# Mutating a minibinder against a Pontibacter FAS1 domain-containing protein

The target, a FAS1 domain-containing protein from Pontibacter, had this sequence: MTLTQNNLYIRFLLIALFAVWGRVGQAQENRPMMEYLVQERPVLAGLLTKAGLTPMLSGDAPITLFAPPESALQSINGESPERLRAILSSHIVRGIHLEQDLKEGKTLKSACSSTGLTVYRKKGQALINGVPIQRPNLQVRNGVVHGLGGLIRS

The starting design, an 83-residue minibinder, had this one: MEIEVFLKYFEDILFVFVKVGKYRFFSPLMGKGKEEFKKILLEELEKVQKLSEEEAFEKLKKLLKKFKKRYGKRFEFYYRKDN

Predicted starting complex, target first:
């Protein structure tokens, strides 16, 4: 794991610039969801934090996140915490929902709203409320992340 | 014992991840106090390195609770135990 023969103080200086980085490629992601998001999707992580949604993503229960692209997140940058929470909570669903399990007509219940998400399928691609899943099935330690082609609208 | 620390500044947030043995911590801090928090955290991590995983976990949890009292809504912390 580590090769240090020296005290921890020197390792802190070296590791503060870097600890783990990985183009581990196609292997499953071992990081918890928020650690993955902060490292790989920092705009979304920041908005989720401002929205007060990190408790939902940081617990032990499995969770599925439909992650908008950073370009779509520009349109909500600067919204109030309450508005961010309302918008982003629609992107969070309890449980593990792999793309192949998202069947036409299925309704998913968002984790903090009674609002349902409806699954459509078009030529083998899943759409969540009409928004395509472009990068499906990234499994993190406590759930799944699906990269969307846009922001889910309510 | 090995301790891993990952720090990320993004806009007005400092994200902190710490791994102590099988325990993981996540602590975002919004707004002022980031350098003070970082300094105190790293000093405590040095002190707990010679402790057992369980003792280090408990001491870090107590420290993070103090930061929650100090920073209020601008600070959160979460932890989990790996299998």
């Amino acid at each position: 794991m580590t090769l240090t023969q020296n005290n921890l103080y020197i390792r802190f200086l070296l590791i503060a610039l870097f600890a783990v980085w990985g183009r581990v490629g196609q292997a499953q992601e071992n990081r918890p969801m928020m650690e993955y998001l902060v490292q790989e999707r920092p705009v979304l992580a920041g908005l989720l934090t401002k929205a007060g949604l990190t408790p939902m993503l940081s617990g032990d229960a499995p969770i599925t996140l439909f992650a908008p692209p950073e370009s779509a997140l520009q349109s909500i940058n600067g919204e109030s915490p309450e508005r961010l929470r309302a918008i982003l909570s629609s992107h969070i669903v309890r449980g593990i929902h792999l793309e192949q399990d998202l069947k036409e007509g299925k309704t998913l219940k968002s984790a903090c709203s009674s609002t349902g998400l409806t699954v459509y399928r078009k030529k083998g691609q899943a759409l969540i409320n009409g928004v395509p899943i472009q990068r499906p099935n990234l499994q993190v330690r406590n759930g799944v992340v699906h990269g969307l082609g846009g922001l889910i609208r309510s | 014992m090995e301790i891993e620390v990952f720090l990320k500044y993004f806009e007005d947030i400092l994200f902190v991840f710490v791994k102590v043995g099988k325990y993981r911590f996540f602590s975002p801090l919004m707004g002022k106090g980031k350098e003070e928090f970082k300094k105190i955290l790293l000093e405590e991590l040095e002190k707990v390195q010679k402790l057992s995983e369980e003792e280090a976990f408990e001491k870090l949890k107590k420290l993070l609770k103090k930061f929650k009292k100090r920073y209020g809504k601008r600070f959160e912390f979460y932890y989990r135990k790996d299998n």

The site was largely helical. It included the target's hydrophobic Met34, Val38, Pro42 and Ala45, the small Gly46, polar Thr49 and Thr54, and charged Glu35 and Lys50, with Ser58, Gly59 and Arg141 in loops. The binder met it mainly with four beta strands.

Every structure and every effect on binding described here came from computation, with nothing measured in an experiment. All mutations were in the binder, each mutant being made from the best design so far and compared with it.

## 1. Aspartate 82 to glutamate

We began in a binder loop, where Asp82 formed a salt bridge with target Arg141. Predicted binding was unchanged by the mutation. Glu82 made the same bridge, suggesting that the loop could accommodate a longer acid.

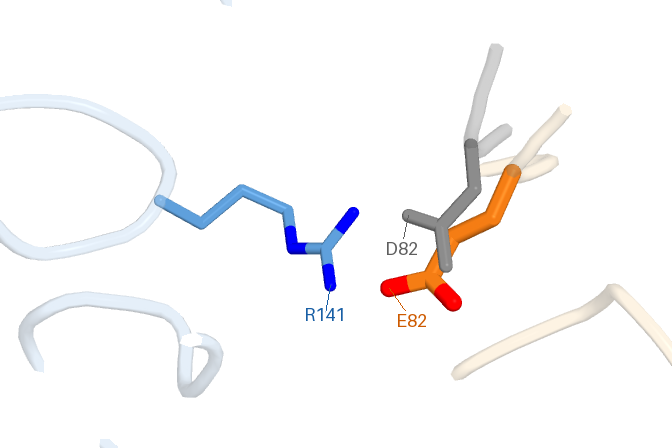
Aspartate 82 to glutamate beside target Arg141, with the old side chain in gray, the new one in orange and the target in blue. The close-ups each come from a single predicted structure, whose polar contacts are dashed; the description keeps to bonds found in a majority of the models.

## 2. Arginine 80 to lysine

Arg80, on the binder's fourth strand, hydrogen-bonded to the backbone of target Gly59. Lysine was predicted to be tolerated. The binder shifted but kept that bond, presumably because lysine is also a long, flexible donor.

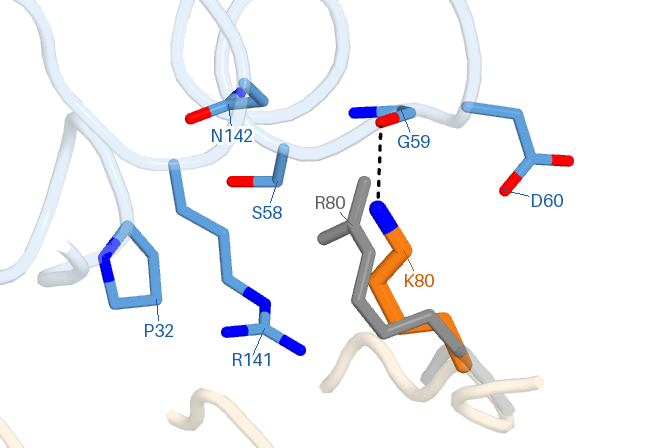
Arginine 80 to lysine, with target Ser58, Gly59, Asp60 and Arg141.

## 3. Phenylalanine 6 to tyrosine, glutamine 49 to arginine

Phe6, on the first strand, lay against target Gln39, while Gln49, in the binder's helix, had no lasting contact. The pair left predicted binding unchanged. Tyr6 met Gln39 as before, and Arg49 stayed out of the interface.

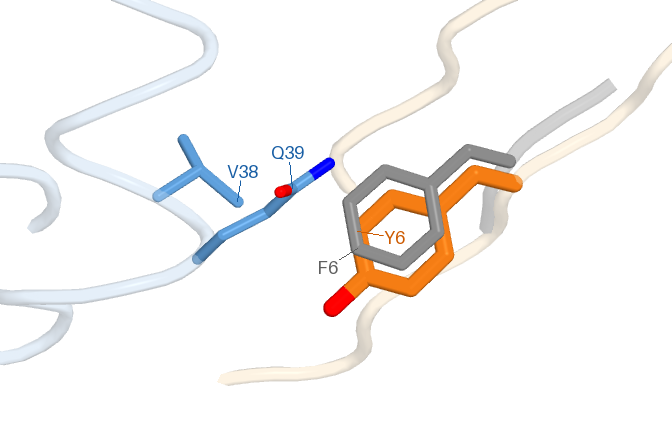
Phenylalanine 6 to tyrosine, with target Val38 and Gln39.

## 4. Glutamate 4 to leucine, glutamate 46 to arginine

These glutamates sat at the margins: Glu4, on the first strand, grazed target Val20, and Glu46, in the helix, grazed target Phe12. The calculation was indifferent to their replacement. The pose moved and neither new residue held a contact, so these charges probably mattered little.

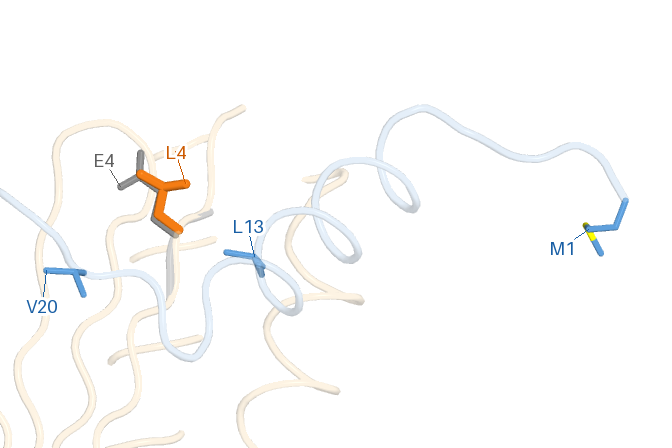
Glutamate 4 to leucine, with target Met1, Leu13 and Val20.

## 5. Phenylalanine 10 to methionine, arginine 80 to alanine

Phe10, on the first strand, covered target Pro42 and Val43, and Arg80 bonded to the target's Gly59 backbone. Together, these mutations were expected to reduce affinity. In a shifted pose, Met10 reached only Pro42, and Ala80 merely brushed target Arg141. Losing the hydrogen bond was a plausible cause, though the two effects could not be separated.

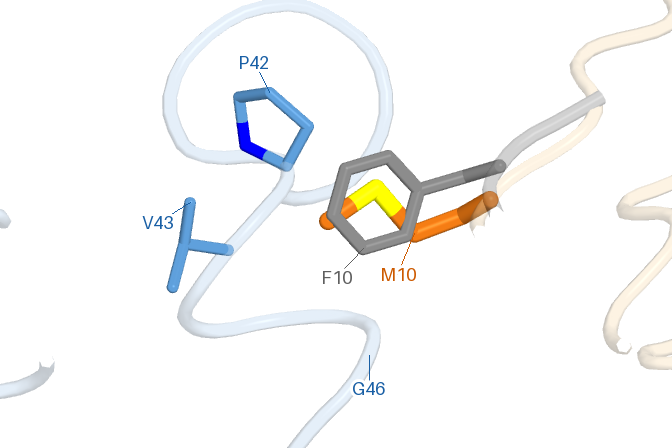
Phenylalanine 10 to methionine, with target Pro42, Val43 and Gly46.

## 6. Isoleucine 3 to tryptophan, phenylalanine 15 to isoleucine

Ile3, in a loop, only skimmed target Arg11 and Phe12. Phe15, on the second strand, rested on target Val38, Ala45 and Thr49. This mutant was predicted to be severely damaging, and no reliable complex emerged. Losing a central ring seemed the likelier cause, but the bulky tryptophan could have contributed.

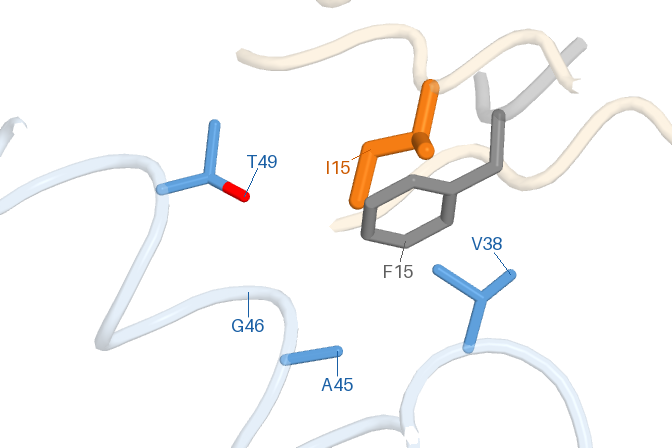
Phenylalanine 15 to isoleucine, with target Val38, Ala45, Gly46 and Thr49.

## 7. Phenylalanine 10 to tyrosine, phenylalanine 17 to tyrosine

Here two rings each gained a hydroxyl: Phe10, over target Pro42 and Val43, and second-strand Phe17, against target Met34, Glu35 and Val38. The calculation disfavored the combination. Tyr10 moved onto Val43 and Gly46, and Tyr17 added hydrogen bonds to the backbone of Met34 and Glu35. But the binder shifted, and its Tyr78 lost a hydrogen bond to target Thr54. The new bonds may have cost a better fit elsewhere.

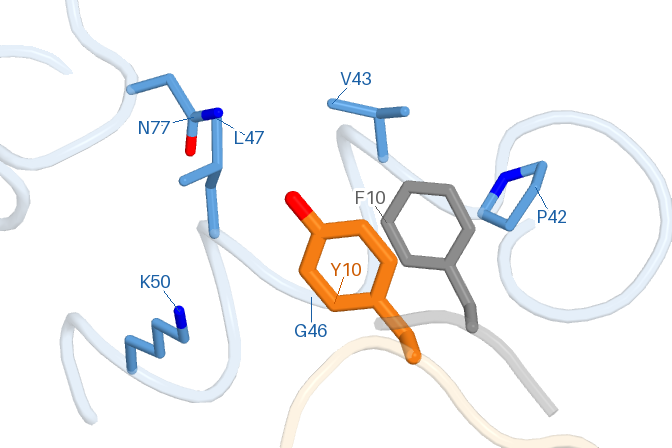
Phenylalanine 10 to tyrosine, with target Pro42, Val43, Gly46 and Lys50.

## 8. Isoleucine 3 to methionine, phenylalanine 6 to methionine

Ile3 lay at the fringe of target Arg11 and Phe12, and Phe6 leaned on target Gln39. With both as methionine, predicted binding was unchanged. Met3 had no stable contact, while Met6 reached Arg11 and Gln39. As the pose moved, binder Lys8 gained a hydrogen bond to the target's Val38 backbone and binder Tyr78 lost its bond to Thr54, perhaps an even exchange.

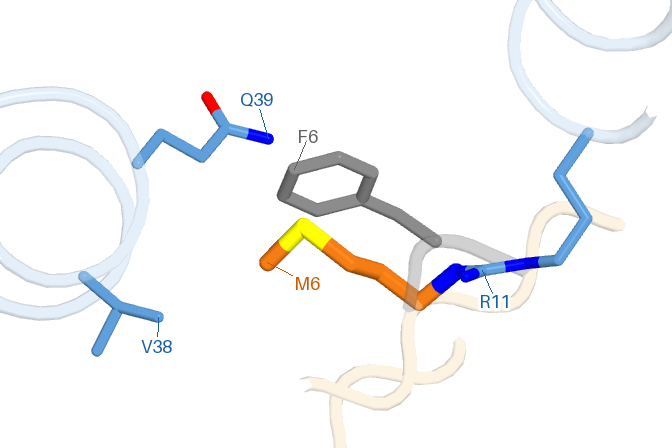
Phenylalanine 6 to methionine, with target Arg11, Val38 and Gln39.

## 9. Arginine 24 to valine, tyrosine 78 to isoleucine

Arg24, on the third strand, touched target Pro32 and paired with Glu35, but sat near the like charge of Arg141. Tyr78, on the fourth, bonded to target Thr54 and lay against Pro55 and Ser58. Replacing both was predicted to be tolerated. Val24 lost contact, while Ile78 kept the packing without the bond. Relief of repulsion, plus new contacts from binder Lys8, Met30 and Glu76, may have offset the losses.

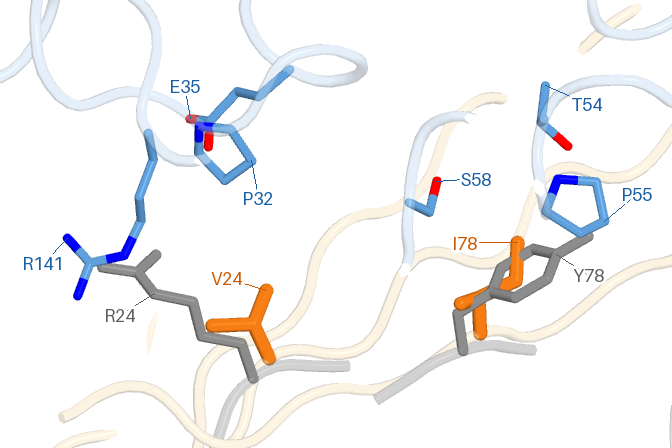
Tyrosine 78 to isoleucine and arginine 24 to valine, with target Pro32, Glu35, Thr54, Pro55, Ser58 and Arg141.

## 10. Phenylalanine 10 to tyrosine

This time Phe10, over target Pro42 and Val43, was changed alone. The calculation showed no clear preference. Tyr10 kept those contacts and added target Gly46. That pointed to Tyr17, alone or in combination, as the difficulty in mutant 7.

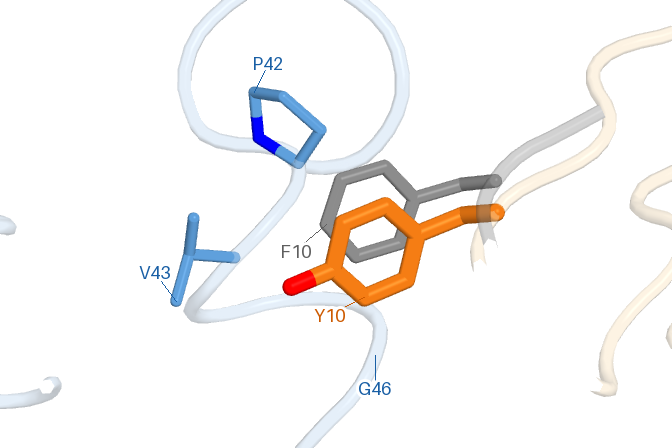
Phenylalanine 10 to tyrosine, with target Pro42, Val43 and Gly46.

## 11. Phenylalanine 10 to tyrosine, phenylalanine 15 to isoleucine

These neighboring rings covered target Pro42 and Val43, and Val38, Ala45 and Thr49, respectively. Predicted binding was sharply reduced, with no dependable pose. Since Tyr10 alone had been tolerated, Ile15 was implicated. A short, branched chain probably could not span the helical surface as a flat ring did.

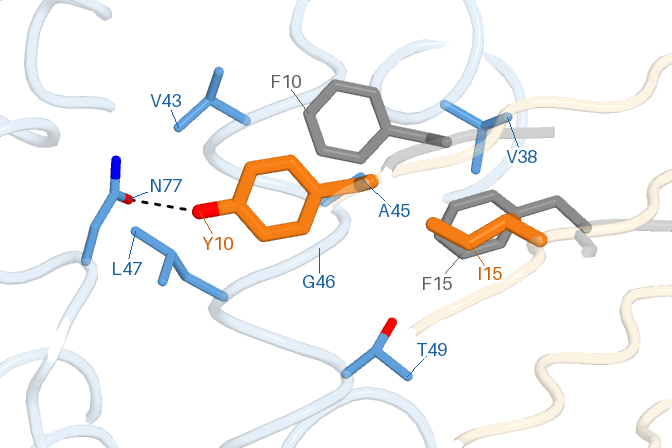
Phenylalanine 10 to tyrosine and phenylalanine 15 to isoleucine, with target Val38, Val43, Ala45, Gly46 and Thr49.

## 12. Phenylalanine 15 to tyrosine

Next, a hydroxyl was added to the ring facing target Val38, Ala45 and Thr49. It was predicted to be tolerated, without a clear gain. Tyr15 stayed against Val38 and Thr49 and hydrogen-bonded to Thr49 and the Ala45 backbone. Those bonds may only have repaid the cost of taking a hydroxyl out of water.

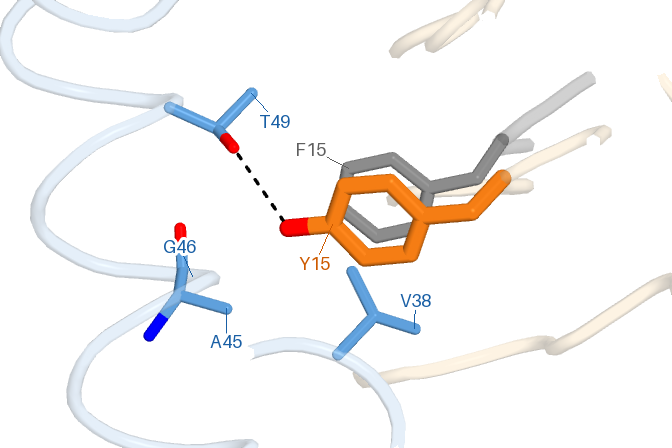
Phenylalanine 15 to tyrosine, with target Val38, Ala45, Gly46 and Thr49.

## 13. Phenylalanine 6 to glutamate, arginine 80 to tryptophan

Phe6 touched target Gln39, and Arg80 donated its hydrogen bond to the target's Gly59 backbone. This pair was disfavored by the calculation. Glu6 bonded to Gln39 but approached the negative charge of target Glu35, while Trp80 traded the backbone bond for packing against target Pro32 and Arg141. The binder shifted, losing its Tyr78 hydrogen bond and Asp82 salt bridge. Either mutation could have been responsible.

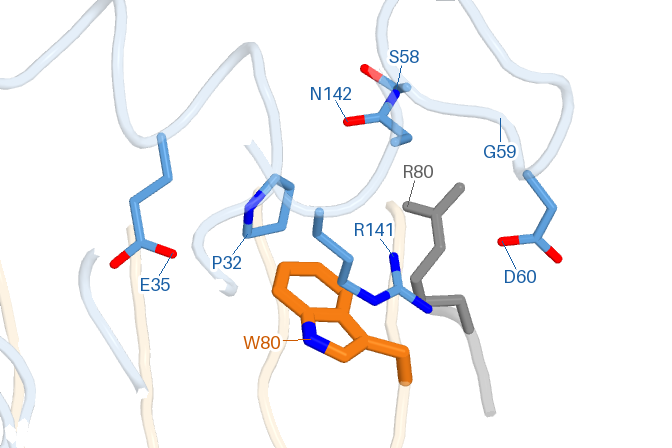
Arginine 80 to tryptophan, with target Pro32, Gly59, Asp60 and Arg141.

## 14. Isoleucine 3 to valine

Ile3, in glancing contact with target Arg11 and Phe12, lost a carbon. Predicted binding was unchanged. After a shift in pose, Val3 grazed target Ile10 and Arg11, as befitted a peripheral position. Nothing had yet displaced the starting design.

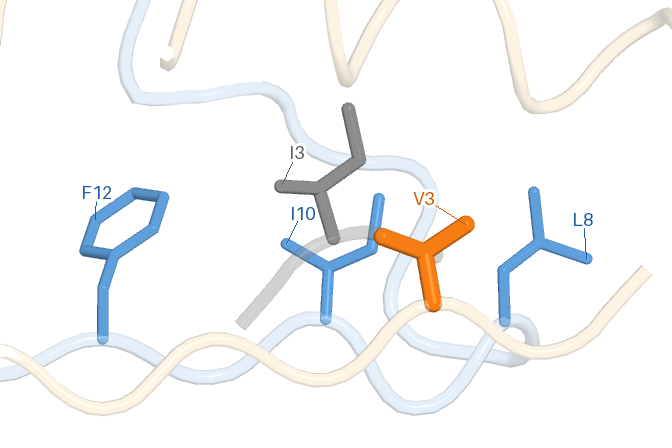
Isoleucine 3 to valine, with target Leu8, Ile10 and Phe12.

## 15. Phenylalanine 10 to valine

The ring over target Pro42 and Val43 now gave way to a small, branched side chain. Predicted binding was improved, and this became the best design so far. Val10 touched only Pro42, while binder Phe15 gained contact with target Gly46. The contacts did not fully explain the gain; valine suits beta strands, and its size may have let the sheet settle closer.

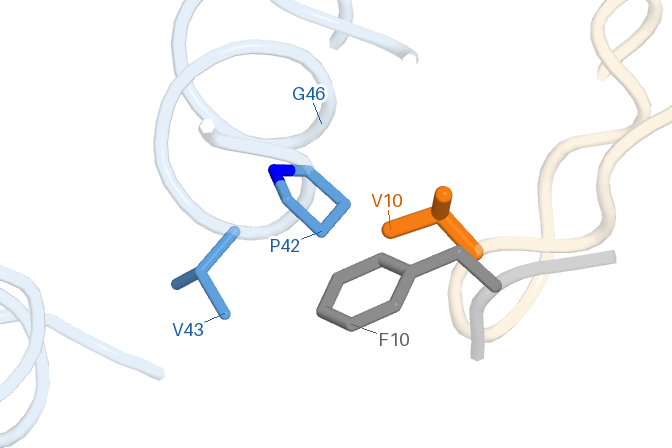
Phenylalanine 10 to valine, with target Pro42, Val43 and Gly46.

## 16. Phenylalanine 15 to tyrosine, proline 28 to tyrosine

In the Val10 design, Phe15 lay across target Val38, Ala45, Gly46 and Thr49, and third-strand Pro28 also touched Thr49. The double mutation was expected to enhance affinity, and both tyrosines were carried forward. In an adjusted pose, Tyr15 rested on Val38 and bonded to Thr49 and the Ala45 backbone, while Tyr28 stretched across Thr49 to target Thr54. That wider coverage may have helped, as may removing a proline from a strand. Tyr15 had been neutral earlier, but neither mutation was tested alone alongside Val10, so the credit stayed with the pair.

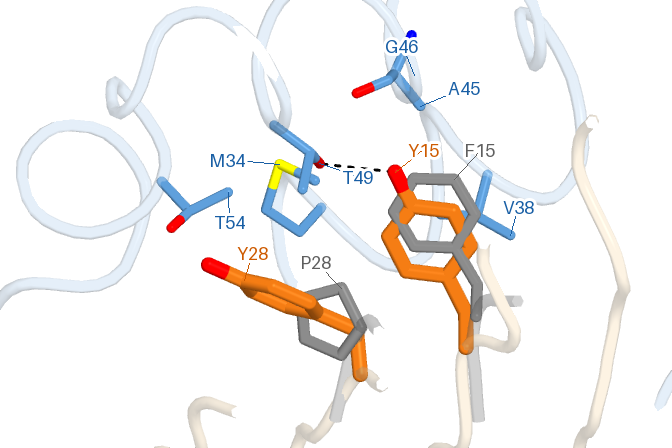
Phenylalanine 15 to tyrosine and proline 28 to tyrosine, with target Val38, Ala45, Thr49 and Thr54.

## 17. Glutamate 46 to methionine

By now Glu46, in the binder's helix, had no persistent contact with the target. Methionine left predicted binding unchanged. It made no contact either, so its hydrophobic chain apparently had nothing to act on.

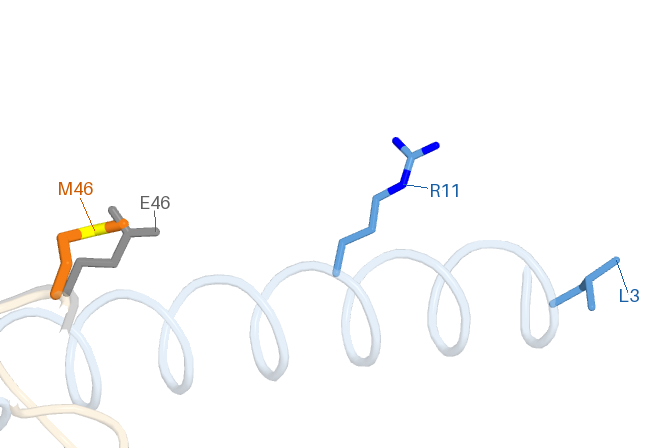
Glutamate 46 to methionine, with target Leu3 and Arg11.

## 18. Tyrosine 15 to glutamate, phenylalanine 26 to arginine

Tyr15 engaged target Val38, Ala45 and Thr49, and Phe26, on the third strand, lay against target Met34. These replacements were predicted to be highly damaging, leaving no credible pose. Putting charges against a largely nonpolar surface was the likely reason, although their separate shares were unknown.

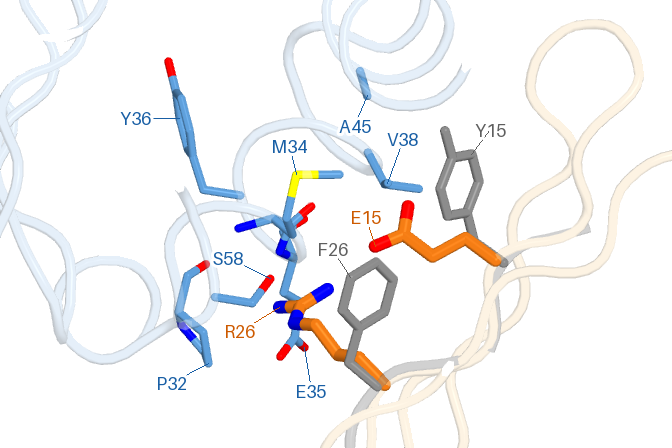
Tyrosine 15 to glutamate and phenylalanine 26 to arginine, overlaid on the earlier design's pose, with target Met34, Glu35, Val38 and Ala45.

## 19. Phenylalanine 26 to methionine, glutamate 46 to glutamine

Phe26 contacted target Met34, whereas Glu46 remained outside the interface. The calculation rated this mutant about level with the best design so far. Despite a shift in pose, Met26 still met Met34, and Gln46 found no partner. A flexible hydrophobic chain apparently served in place of the ring.

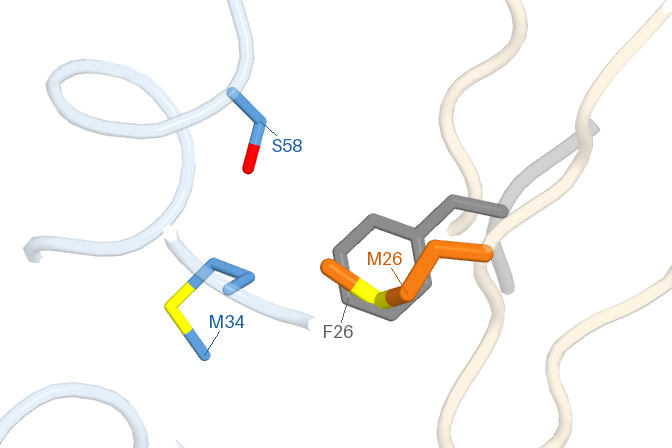
Phenylalanine 26 to methionine, with target Met34 and Ser58.

## The resulting design

The overall best was mutant 16, carrying phenylalanine 10 to valine, phenylalanine 15 to tyrosine and proline 28 to tyrosine. Its interface was modelled with confidence, and its predicted binding was greatly improved over the start.

Its sequence was: MEIEVFLKYVEDILYVFVKVGKYRFFSYLMGKGKEEFKKILLEELEKVQKLSEEEAFEKLKKLLKKFKKRYGKRFEFYYRKDN

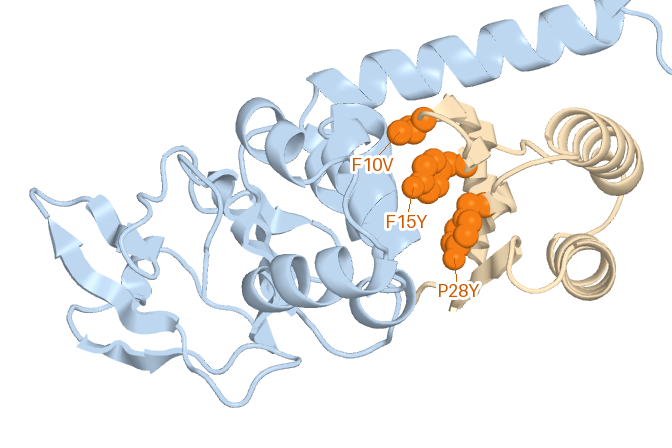
The final complex, with the target in pale blue, the binder in pale orange and the side chains that differ from the start as orange spheres.

## What the predictions favored

Above all, the predictions favored an aromatic ring, phenylalanine or tyrosine, at binder position 15, facing target Val38, Ala45 and Thr49. Around it, they favored a compact valine at 10 against Pro42 and, together with Tyr15, a tyrosine at 28 across Thr49 and Thr54. Position 17 did best as phenylalanine, and position 26 accepted phenylalanine or methionine against Met34. Binder Ile13 and the salt bridge from binder Glu11 to target Lys50 persisted, but were never varied.

Toward the target's loops, the calculation accepted arginine or lysine at binder position 80 and either acid at 82, opposite Arg141. The tolerated changes at 3, 4, 6, 24, 46, 49 and 78 brought no predicted gain.

The clearest thing to avoid was losing the ring at 15, since every mutant that did so lost a reliable pose. Charges at 15 and 26, tyrosine at 17, alanine or tryptophan at 80, and an acid at 6 near target Glu35 also accompanied weaker predicted binding, though always within double mutants. Extra hydrogen bonds did not by themselves earn a better prediction; the fit of the sheet against the target's helical face seemed to matter more.